Substitutions in an antibody Fv against a HEAT repeat protein

The target is a HEAT repeat protein from Actinomycetes, or possibly one domain of it: METCDDVPGEQPHGSWRIRMLEQLRGPDLLLASNALLSLTYHEDDRDWLQTLLIDCVARGSDRQLRALSVTCMGHVARLDGVIRDDVLQLLRDLRSDPDLGGTAEDALDDVTSFADRR

The starting heavy and light chains, each numbered sequentially, are: VH: QVQLQQSGPGLVKPSQTLSLTCGISGDSVSRSGVEWNWLRQSPSRGLEWLGRTKYYSKWNNDYAVSMKSRITINPDTSRNQFSLQLNSVTPEDTAVYYCARINLFTSGKRTTGMDVWGRGTLVTVSS VL: QSVLTQPPSASGTPGQRVTISCSGSSSNPESQYFNWYQQVPGKPPKLLIYYDDKRPSGVSDRFSGSKSGTSASLAISGLQSEDEADYYCEAVGIAAEEEVFGGGTKLTVL

Folding the sequences together gives this model.
């Protein structure tokens, strides 16, 4: 027996996204991290996802989840072969951040390696 | 340094549209990492957030759930301002209206609070 | 949607320490942080505390914020007559559809 709510999926519709957002906002860092990764890999609306990643960096309270959000920006470049200009600019600005700078450099390396084949 | 200048009529008749404008000096309405908000305040409801506009590669808006059916917030990059339209007003929409900035990223730190406010505009909805 | 509860009033005498509470009822309390605003009568709100306990430049260190679970607290030490104002908390979280403010606390300096 399989429930669609329990499987990280290729079903980017309302009920799955709502459940992922609930986990992302929740108190359990492992569940929140897994939700962010699942959204990064499986959410069909890539523009909405990149806006979410920016919001997580700006408004997140947990340092590890913020760092994962920056890593996920690099994953978007790997997965999609393209990244939005505002995400790229944020990564460049974060290079001087004492907490996120190294993670931002790694994400920028992903952008250089995998995005902008045009 | 950054200042918000509000303008708009202070008296609006019921069922009409309330329209306000917030001009920006010392910043840009389209700058990445800032969000431009409208709020209102009345004795009975206190401070209420109405919505915001923000430029993240394209214009994005968030609206309070209670206001979604009646509210529009529009940026204007050529005039460096953003506006509020609230349709079908009633006397319960009488309030002081504020615009405010959230500056998410500044010089290696973030605040996420509303750090610059307009001076407020009293709007009275009355026949 | 979320509700933030503040006492409607608080009071103290000059030199005392006063605290103002802000209680959330959100299902996601540990993913939130709180901002505080001071509003002197006739003026717009002014950002006083952000990220639970940080002060913007120009805000006195007599003001401090803290968070415990779903609740936040603003403390004002060395109370002065100029501190008489309304105080609002705001809860901030990831992907929130709305910004949420408390009902406000009127601080009277006796």
């Amino acid at each position: 027996m399989e429930t669609c709510d329990d499987v990280p999926g290729e079903q980017p519709h309302g009920s799955w996204r709502i459940r992922m957002l609930e986990q992302l906002r929740g108190p359990d860092l492992l569940l929140a991290s897994n939700a962010l990764l699942s959204l990064t890999y499986h959410e069909d609306d890539r523009d909405w996802l990149q806006t979410l990643l920016i919001d997580c960096v700006a408004r997140g309270s947990d340092r590890q989840l913020r760092a994962l959000s920056v890593t996920c920006m690099g994953h978007v470049a790997r997965l999609d072969g393209v990244i939005r200009d505002d995400v790229l600019q944020l990564l460049r600005d974060l290079r001087s951040d004492p907490d996120l700078g190294g993670t931002a450099e790694d994400a920028l390396d992903d952008v250089t390696s995998f995005a902008d084949r045009r | 340094q950054v200042q918000l200048q509000q303008s708009g009529p202070g008296l609006v008749k019921p069922s009409q549209t309330l329209s306000l404008t917030c001009g920006i000096s010392g910043d840009s309405v389209s700058r990445s990492g800032v969000e431009w908000n409208w709020l209102r305040q009345s004795p009975s409801r206190g401070l209420e957030w109405l919505g915001r506009t923000k430029y993240y590669s394209k214009w994005n808006n968030d609206y309070a759930v209670s206001m979604k059916s009646r509210i529009t917030i529009n940026p204007d990059t050529s005039r460096n301002q953003f506006s509020l339209q609230l349709n079908s007003v009633t006397p319960e929409d009488t309030a002081v209206y504020y615009c405010a900035r959230i500056n998410l990223f500044t010089s290696g730190k973030r605040t996420t609070g509303m750090d610059v406010w307009g001076r407020g505009t009293l709007v009275t909805v009355s026949s | 949607q979320s509700v933030l509860t503040q006492p409607p009033s608080a009071s103290g005498t000059p030199g005392q320490r006063v605290t103002i509470s802000c209680s959330g009822s959100s299902s996601n309390p540990e993913s939130q942080y709180f901002n505080w605003y001071q509003q002197v009568p006739g003026k717009p709100p002014k950002l006083l505390i952000y990220y639970d306990d940080k002060r913007p430049s120009g805000v006195s260190d007599r003001f401090s914020g803290s968070k415990s679970g779903t609740s936040a607290s603003l403390a004002i030490s060395g109370l002065q007559s100029e501190d008489e104002a309304d105080y609002y908390c705001e809860a901030v979280g990831i992907a929130a559809e709305e910004e949420v403010f408390g009902g406000g606390t009127k601080l009277t300096v006796l």

All structures and binding changes here are predicted by computation rather than measured.

1. Heavy Arg110 hydrogen-bonds to the backbone of target Val57, Ala58 and Gly60, close to the like-charged Arg66. How does heavy Arg110Leu look for binding? Result: promising; predicted binding improves, and this becomes the current lead. Leucine rests against target Val57 and Leu94, although heavy Phe105 and light Ala95 lose some contacts. In this setting, hydrophobic packing and relief from charge repulsion may outweigh the lost hydrogen bonds.

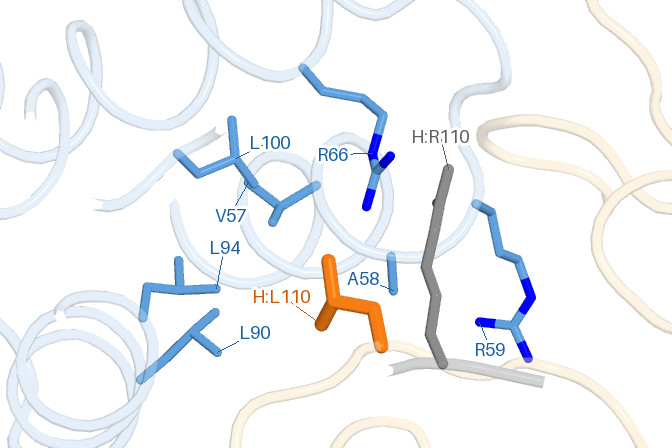
Heavy Arg110Leu, with the old side chain gray, the new one orange, and target residues including Val57, Arg66 and Leu94 blue. Each close-up shows one of several predicted models, with close polar atoms joined by dashes; the text follows the consensus of the predictions, so the two can differ.

2. Heavy Gly33 has no stable target contact. Say we engineer in heavy Gly33Phe: gain, loss, or no real change in binding? Result: no real change is predicted, so the current lead stands. The ring reaches target Ile54, Asp86, Gln89 and Leu90, but heavy Ser32 and Ser57 lose hydrogen bonds to target Asp86 and Asp47, possibly cancelling the benefit.

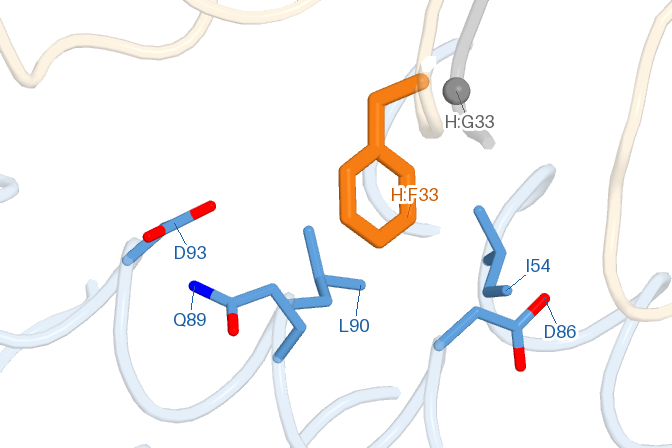
Heavy Gly33Phe with target Ile54, Asp86, Gln89 and Leu90.

3. Heavy Tyr56, in CDR-H2, lies against target Thr51 and Ile54. Is heavy Tyr56Phe expected to keep, gain or lose binding? Result: likely to keep it, and the current lead stays. Phenylalanine only grazes target Asp47, Thr51, Arg84 and Asp86. The tyrosine hydroxyl appears dispensable.

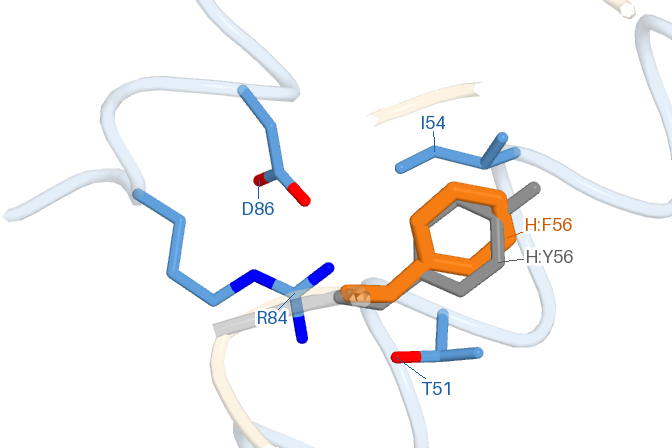
Heavy Tyr56Phe with target Thr51, Ile54, Arg84 and Asp86.

4. Replacing that same tyrosine beside target Thr51 and Ile54, how does heavy Tyr56Ile look? Result: poor; modelled binding deteriorates, so tyrosine stays. Isoleucine contacts only target Thr51, and heavy Ser32 loses its hydrogen bond to target Asp86. Since phenylalanine is tolerated, a flat ring probably fits here better than a branched side chain.

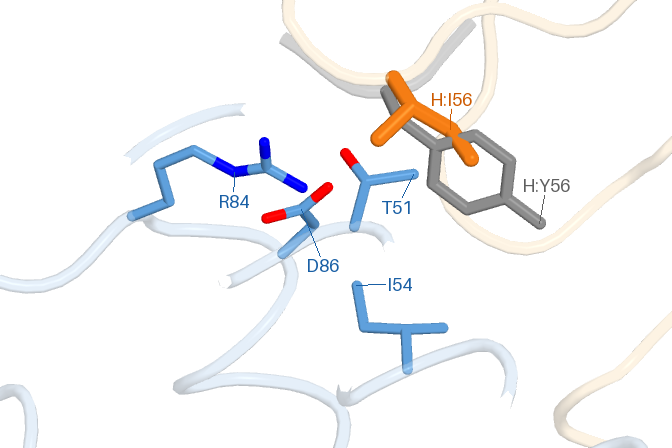
Heavy Tyr56Ile with target Thr51, Ile54, Arg84 and Asp86.

5. Light Ala95, in CDR-L3, hydrogen-bonds through its backbone to target Asp55. Say we introduce light Ala95His: gain, loss, or no real change? Result: no real change in predicted binding, and alanine stays. Histidine preserves the bond and adds contact with target Leu21 and Leu52. The backbone interaction may matter more than the side chain.

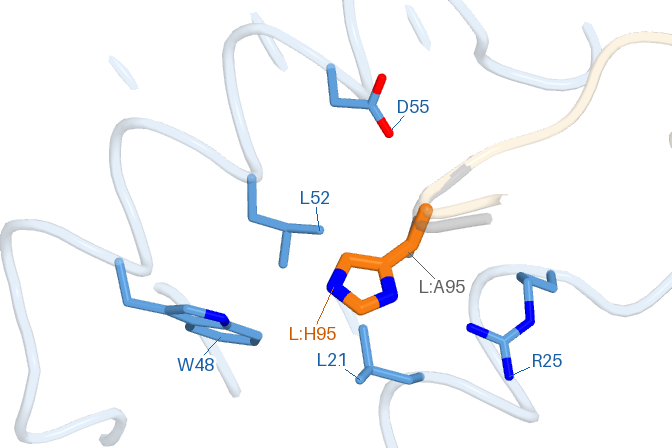
Light Ala95His with target Leu21, Leu52 and Asp55.

6. Light Tyr33, in CDR-L1, sits against target Arg59, Gly60 and Ser61. Should we expect light Tyr33Leu to keep, gain or lose binding? Result: a gain is expected, making this the current lead. Leucine touches the same residues, while heavy Thr112 and light Glu30 lose contact with target Ala58 and Pro27, respectively. These contacts do not explain the improvement.

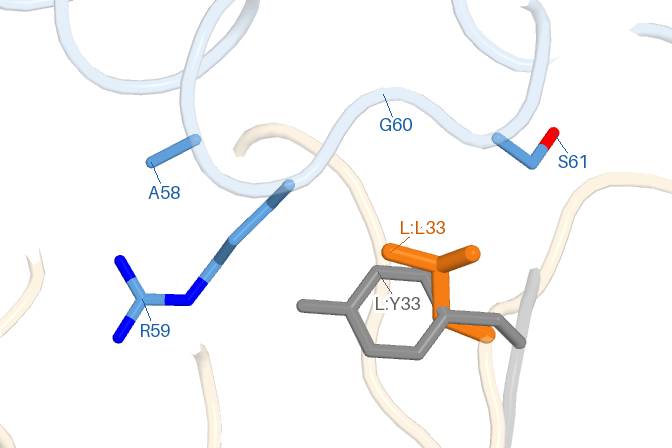
Light Tyr33Leu with target Arg59, Gly60 and Ser61.

7. Light Ser31 hydrogen-bonds to the backbone of target Arg25 and, through its own backbone, to target Ser61. How does light Ser31Asn look? Result: unremarkable, with computed binding about the same, so serine stays. Asparagine bonds to the backbone of target Gly26 instead, and light Ile94 gains a backbone bond to target Arg25, plausibly an even exchange.

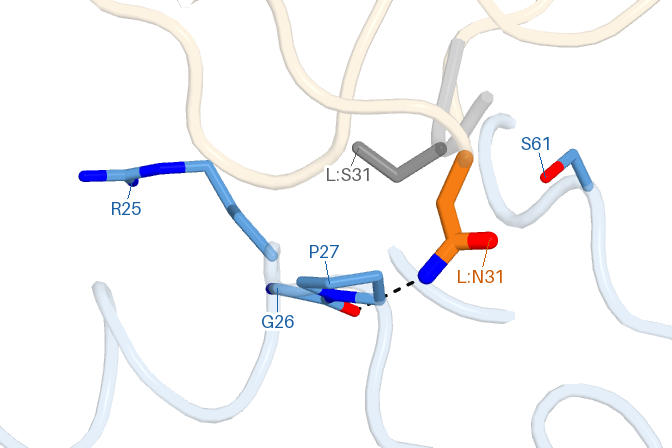
Light Ser31Asn with target Arg25, Gly26 and Ser61.

8. Heavy Gly33 still lacks a stable contact, while heavy Leu110 touches target Val57 and Leu94. Say we introduce heavy Gly33Phe + heavy Leu110Arg: gain, loss, or no real change? Result: a predicted gain, and both enter the current lead. Phenylalanine covers target Ile54, Asp86 and Leu90. Arginine bonds to the backbone of target Ala58 and Gly60 and lies against Arg66 despite their like charges. Heavy Phe105 also regains target Val57, though heavy Ser32 and Ser57 lose hydrogen bonds. Neither residue was favored separately in steps 1 and 2, so the benefit may depend on their pairing or on light Leu33.

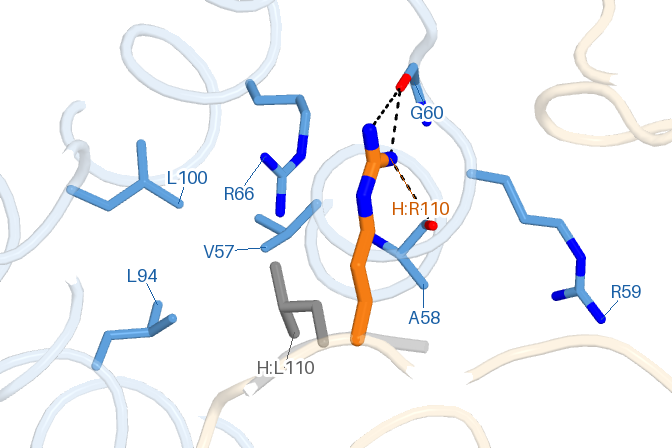
Heavy Leu110Arg with target Val57, Ala58, Gly60, Arg66 and Leu94.

9. Light Tyr51, in CDR-L2, hydrogen-bonds to the backbone of target Ala58. Is light Tyr51Phe expected to keep, gain or lose binding? Result: likely to keep it, leaving the current lead in place. Without the hydroxyl, the bond disappears and the ring only brushes target Ala58, suggesting that this bond contributes little.

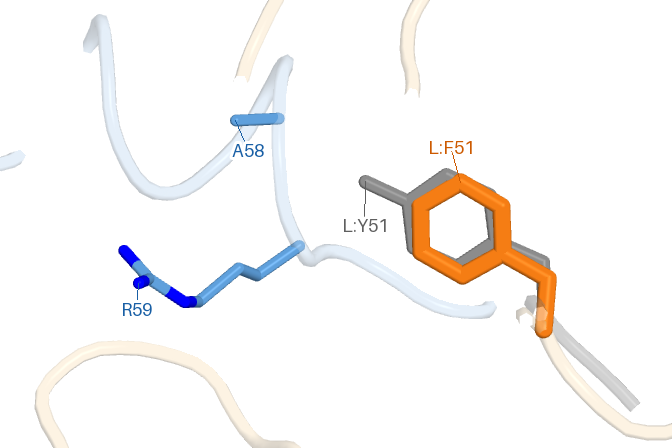
Light Tyr51Phe with target Ala58 and Arg59.

10. Light Gly93, in CDR-L3, makes only faint contact with target Asp55 and Arg59. How does light Gly93Gln look? Result: unremarkable; predicted binding holds level, and glycine stays. Glutamine reaches target Arg25, and light Glu30 gains a backbone hydrogen bond to target Ser61. The cost of ordering a flexible side chain may offset these additions.

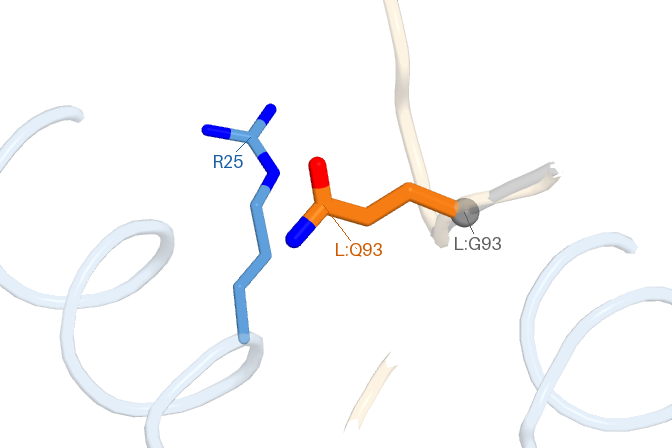
Light Gly93Gln with target Arg25.

11. Heavy Arg110 bonds to the backbone of target Ala58 and Gly60, while light Leu33 touches target Ser61. Say we introduce heavy Arg110Ala + light Leu33Ile: gain, loss, or no real change? Result: no real change is computed, and neither is kept. Alanine retains only packing against target Ala58, isoleucine touches target Arg59 and Ser61, and light Tyr51 shifts its hydrogen bond to target Gly60. Losing arginine's bonds may be balanced by ending its repulsion with target Arg66, though the paired substitution leaves this uncertain.

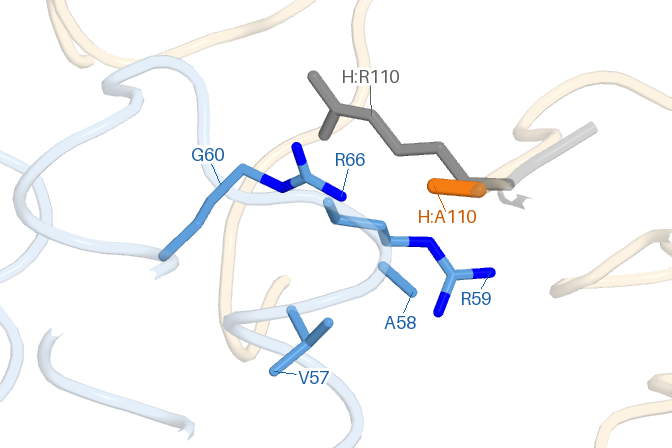
Heavy Arg110Ala with target Ala58, Gly60 and Arg66.

12. Heavy Phe105, in CDR-H3, rests against target Val57, Ala58 and Leu90. Is heavy Phe105Ser expected to keep, gain or lose binding? Result: a large loss is expected, so phenylalanine stays. Serine makes no lasting contact, and heavy Arg110, light Ser31 and light Tyr51 also lose interactions. A small polar side chain probably cannot cover this hydrophobic patch, and the ring may help position both chains.

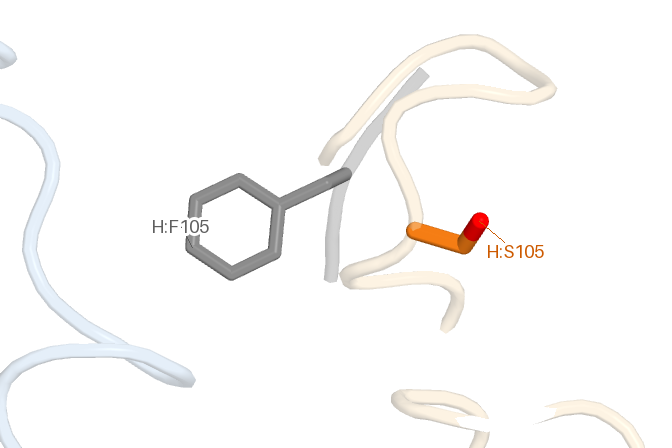
Heavy Phe105Ser, with the old binder laid onto the new pose and no target residue near enough to draw.

13. Heavy Ser57, in CDR-H2, touches target Arg84. How does heavy Ser57Glu look? Result: unremarkable, with modelled binding about the same, so serine stays. Glutamate extends the contact to target Asp85 and Asp86 and hydrogen-bonds to their backbone. Bringing a negative charge beside these acidic residues may cancel that advantage.

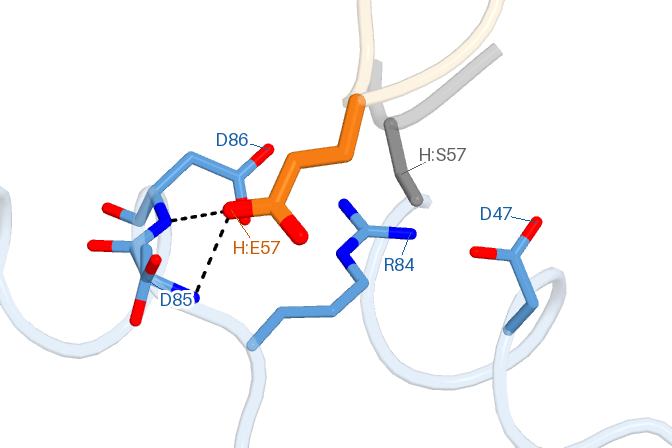
Heavy Ser57Glu with target Arg84, Asp85 and Asp86.

14. Heavy Arg52 sits near the like-charged target Arg59, and heavy Ser107 skims target Asp93 and Ser96. Say we introduce heavy Arg52Tyr + heavy Ser107Lys: gain, loss, or no real change? Result: a predicted loss, and both are dropped. Tyrosine finds no stable contact, and lysine remains peripheral. Salt bridges form elsewhere, but light Ile94 loses target Leu24 and Gly60, and light Ala95 loses its bond to target Arg25. Disturbance of CDR-L3 may be responsible, though neither substitution can be singled out.

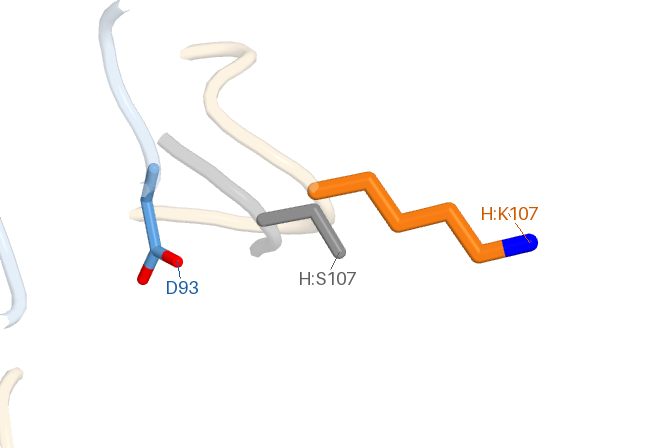
Heavy Ser107Lys with target Asp93.

15. Light Leu33 lies against target Ser61. Is light Leu33Ile alone expected to keep, gain or lose binding? Result: likely to keep it, and leucine stays. Isoleucine makes the same contact, suggesting that either aliphatic shape suits this spot.

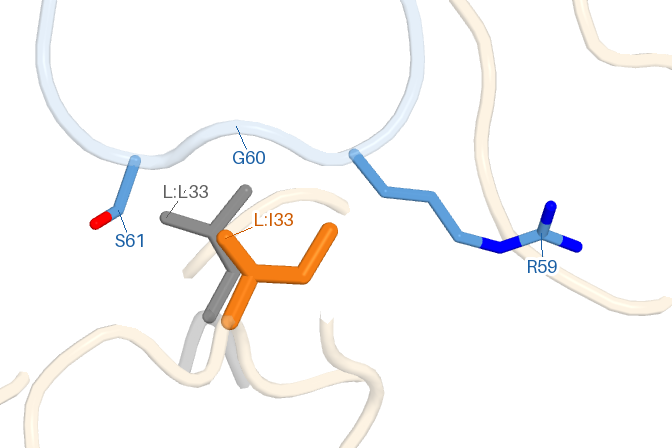
Light Leu33Ile with target Arg59, Gly60 and Ser61.

16. Light Ser31 still hydrogen-bonds with target Arg25 and Ser61. How does light Ser31Asn look now that heavy Phe33 and Arg110 are present? Result: unremarkable again, with predicted binding level and the current lead retained. Asparagine once more switches to the backbone of target Gly26, so this target loop seems to accept alternative bonds.

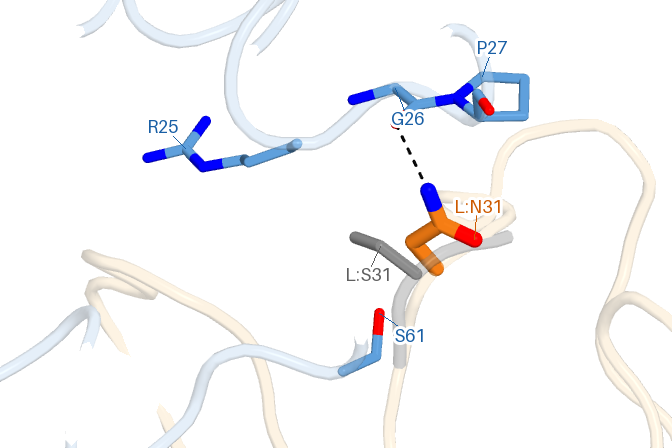
Light Ser31Asn with target Arg25, Gly26, Pro27 and Ser61.

17. Light Gly93 only grazes target Asp55 and Arg59. Say we introduce light Gly93Ala: gain, loss, or no real change? Result: no real change is predicted, and glycine stays. Alanine is similarly detached, although light Ile94 gains contacts with target Arg25 and Arg59. With glutamine also tolerated, this position appears permissive.

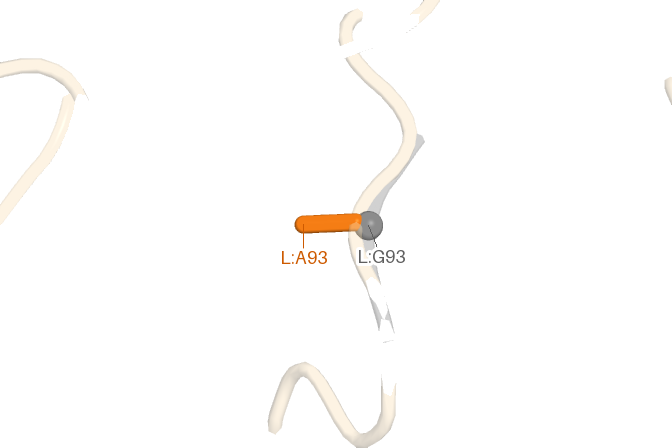
Light Gly93Ala, with no target residue near enough to draw.

The best design comes from step 8: VH: QVQLQQSGPGLVKPSQTLSLTCGISGDSVSRSFVEWNWLRQSPSRGLEWLGRTKYYSKWNNDYAVSMKSRITINPDTSRNQFSLQLNSVTPEDTAVYYCARINLFTSGKRTTGMDVWGRGTLVTVSS VL: QSVLTQPPSASGTPGQRVTISCSGSSSNPESQLFNWYQQVPGKPPKLLIYYDDKRPSGVSDRFSGSKSGTSASLAISGLQSEDEADYYCEAVGIAAEEEVFGGGTKLTVL

It differs from the start by heavy Gly33Phe + light Tyr33Leu, with heavy Arg110 restored. It is predicted to bind far better than the starting antibody, and its interface is modelled with confidence.

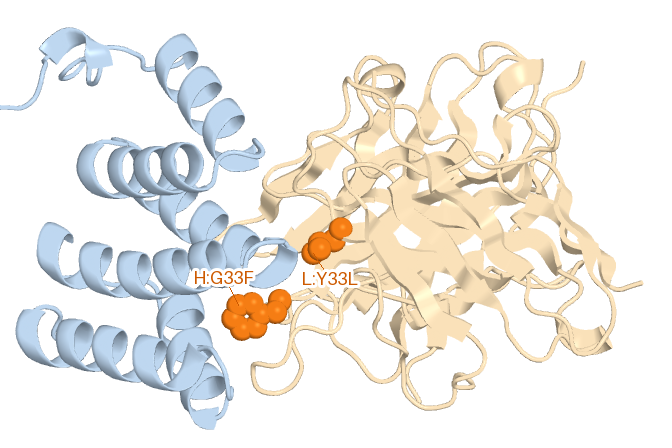
The final complex, with the target pale blue, the binder pale orange, and side chains that differ from the start as orange spheres.

What does this target want from a binder? The predictions favor hydrophobic cover over its helical residues Ile54, Val57, Ala58 and Leu90. Heavy Phe105 is the clearest requirement, joined by heavy Phe33 in combination with heavy Arg110, although the preference at heavy position 110 varies with context. They also favor an aromatic ring at heavy position 56 and leucine or isoleucine at light position 33. In the final model, heavy Glu35 and light Glu99 form salt bridges with target Arg59, light Ile94 supplies hydrophobic packing, and the light Ala95 backbone bonds to target Arg25 and Asp55. The glutamates and light Ile94 are never substituted, so their importance is inferred from structure alone.

The predictions argue against serine at heavy position 105, isoleucine at heavy position 56, and heavy Arg52Tyr + heavy Ser107Lys. Extra contacts at heavy position 57 or light positions 93 and 95 bring no clear predicted benefit.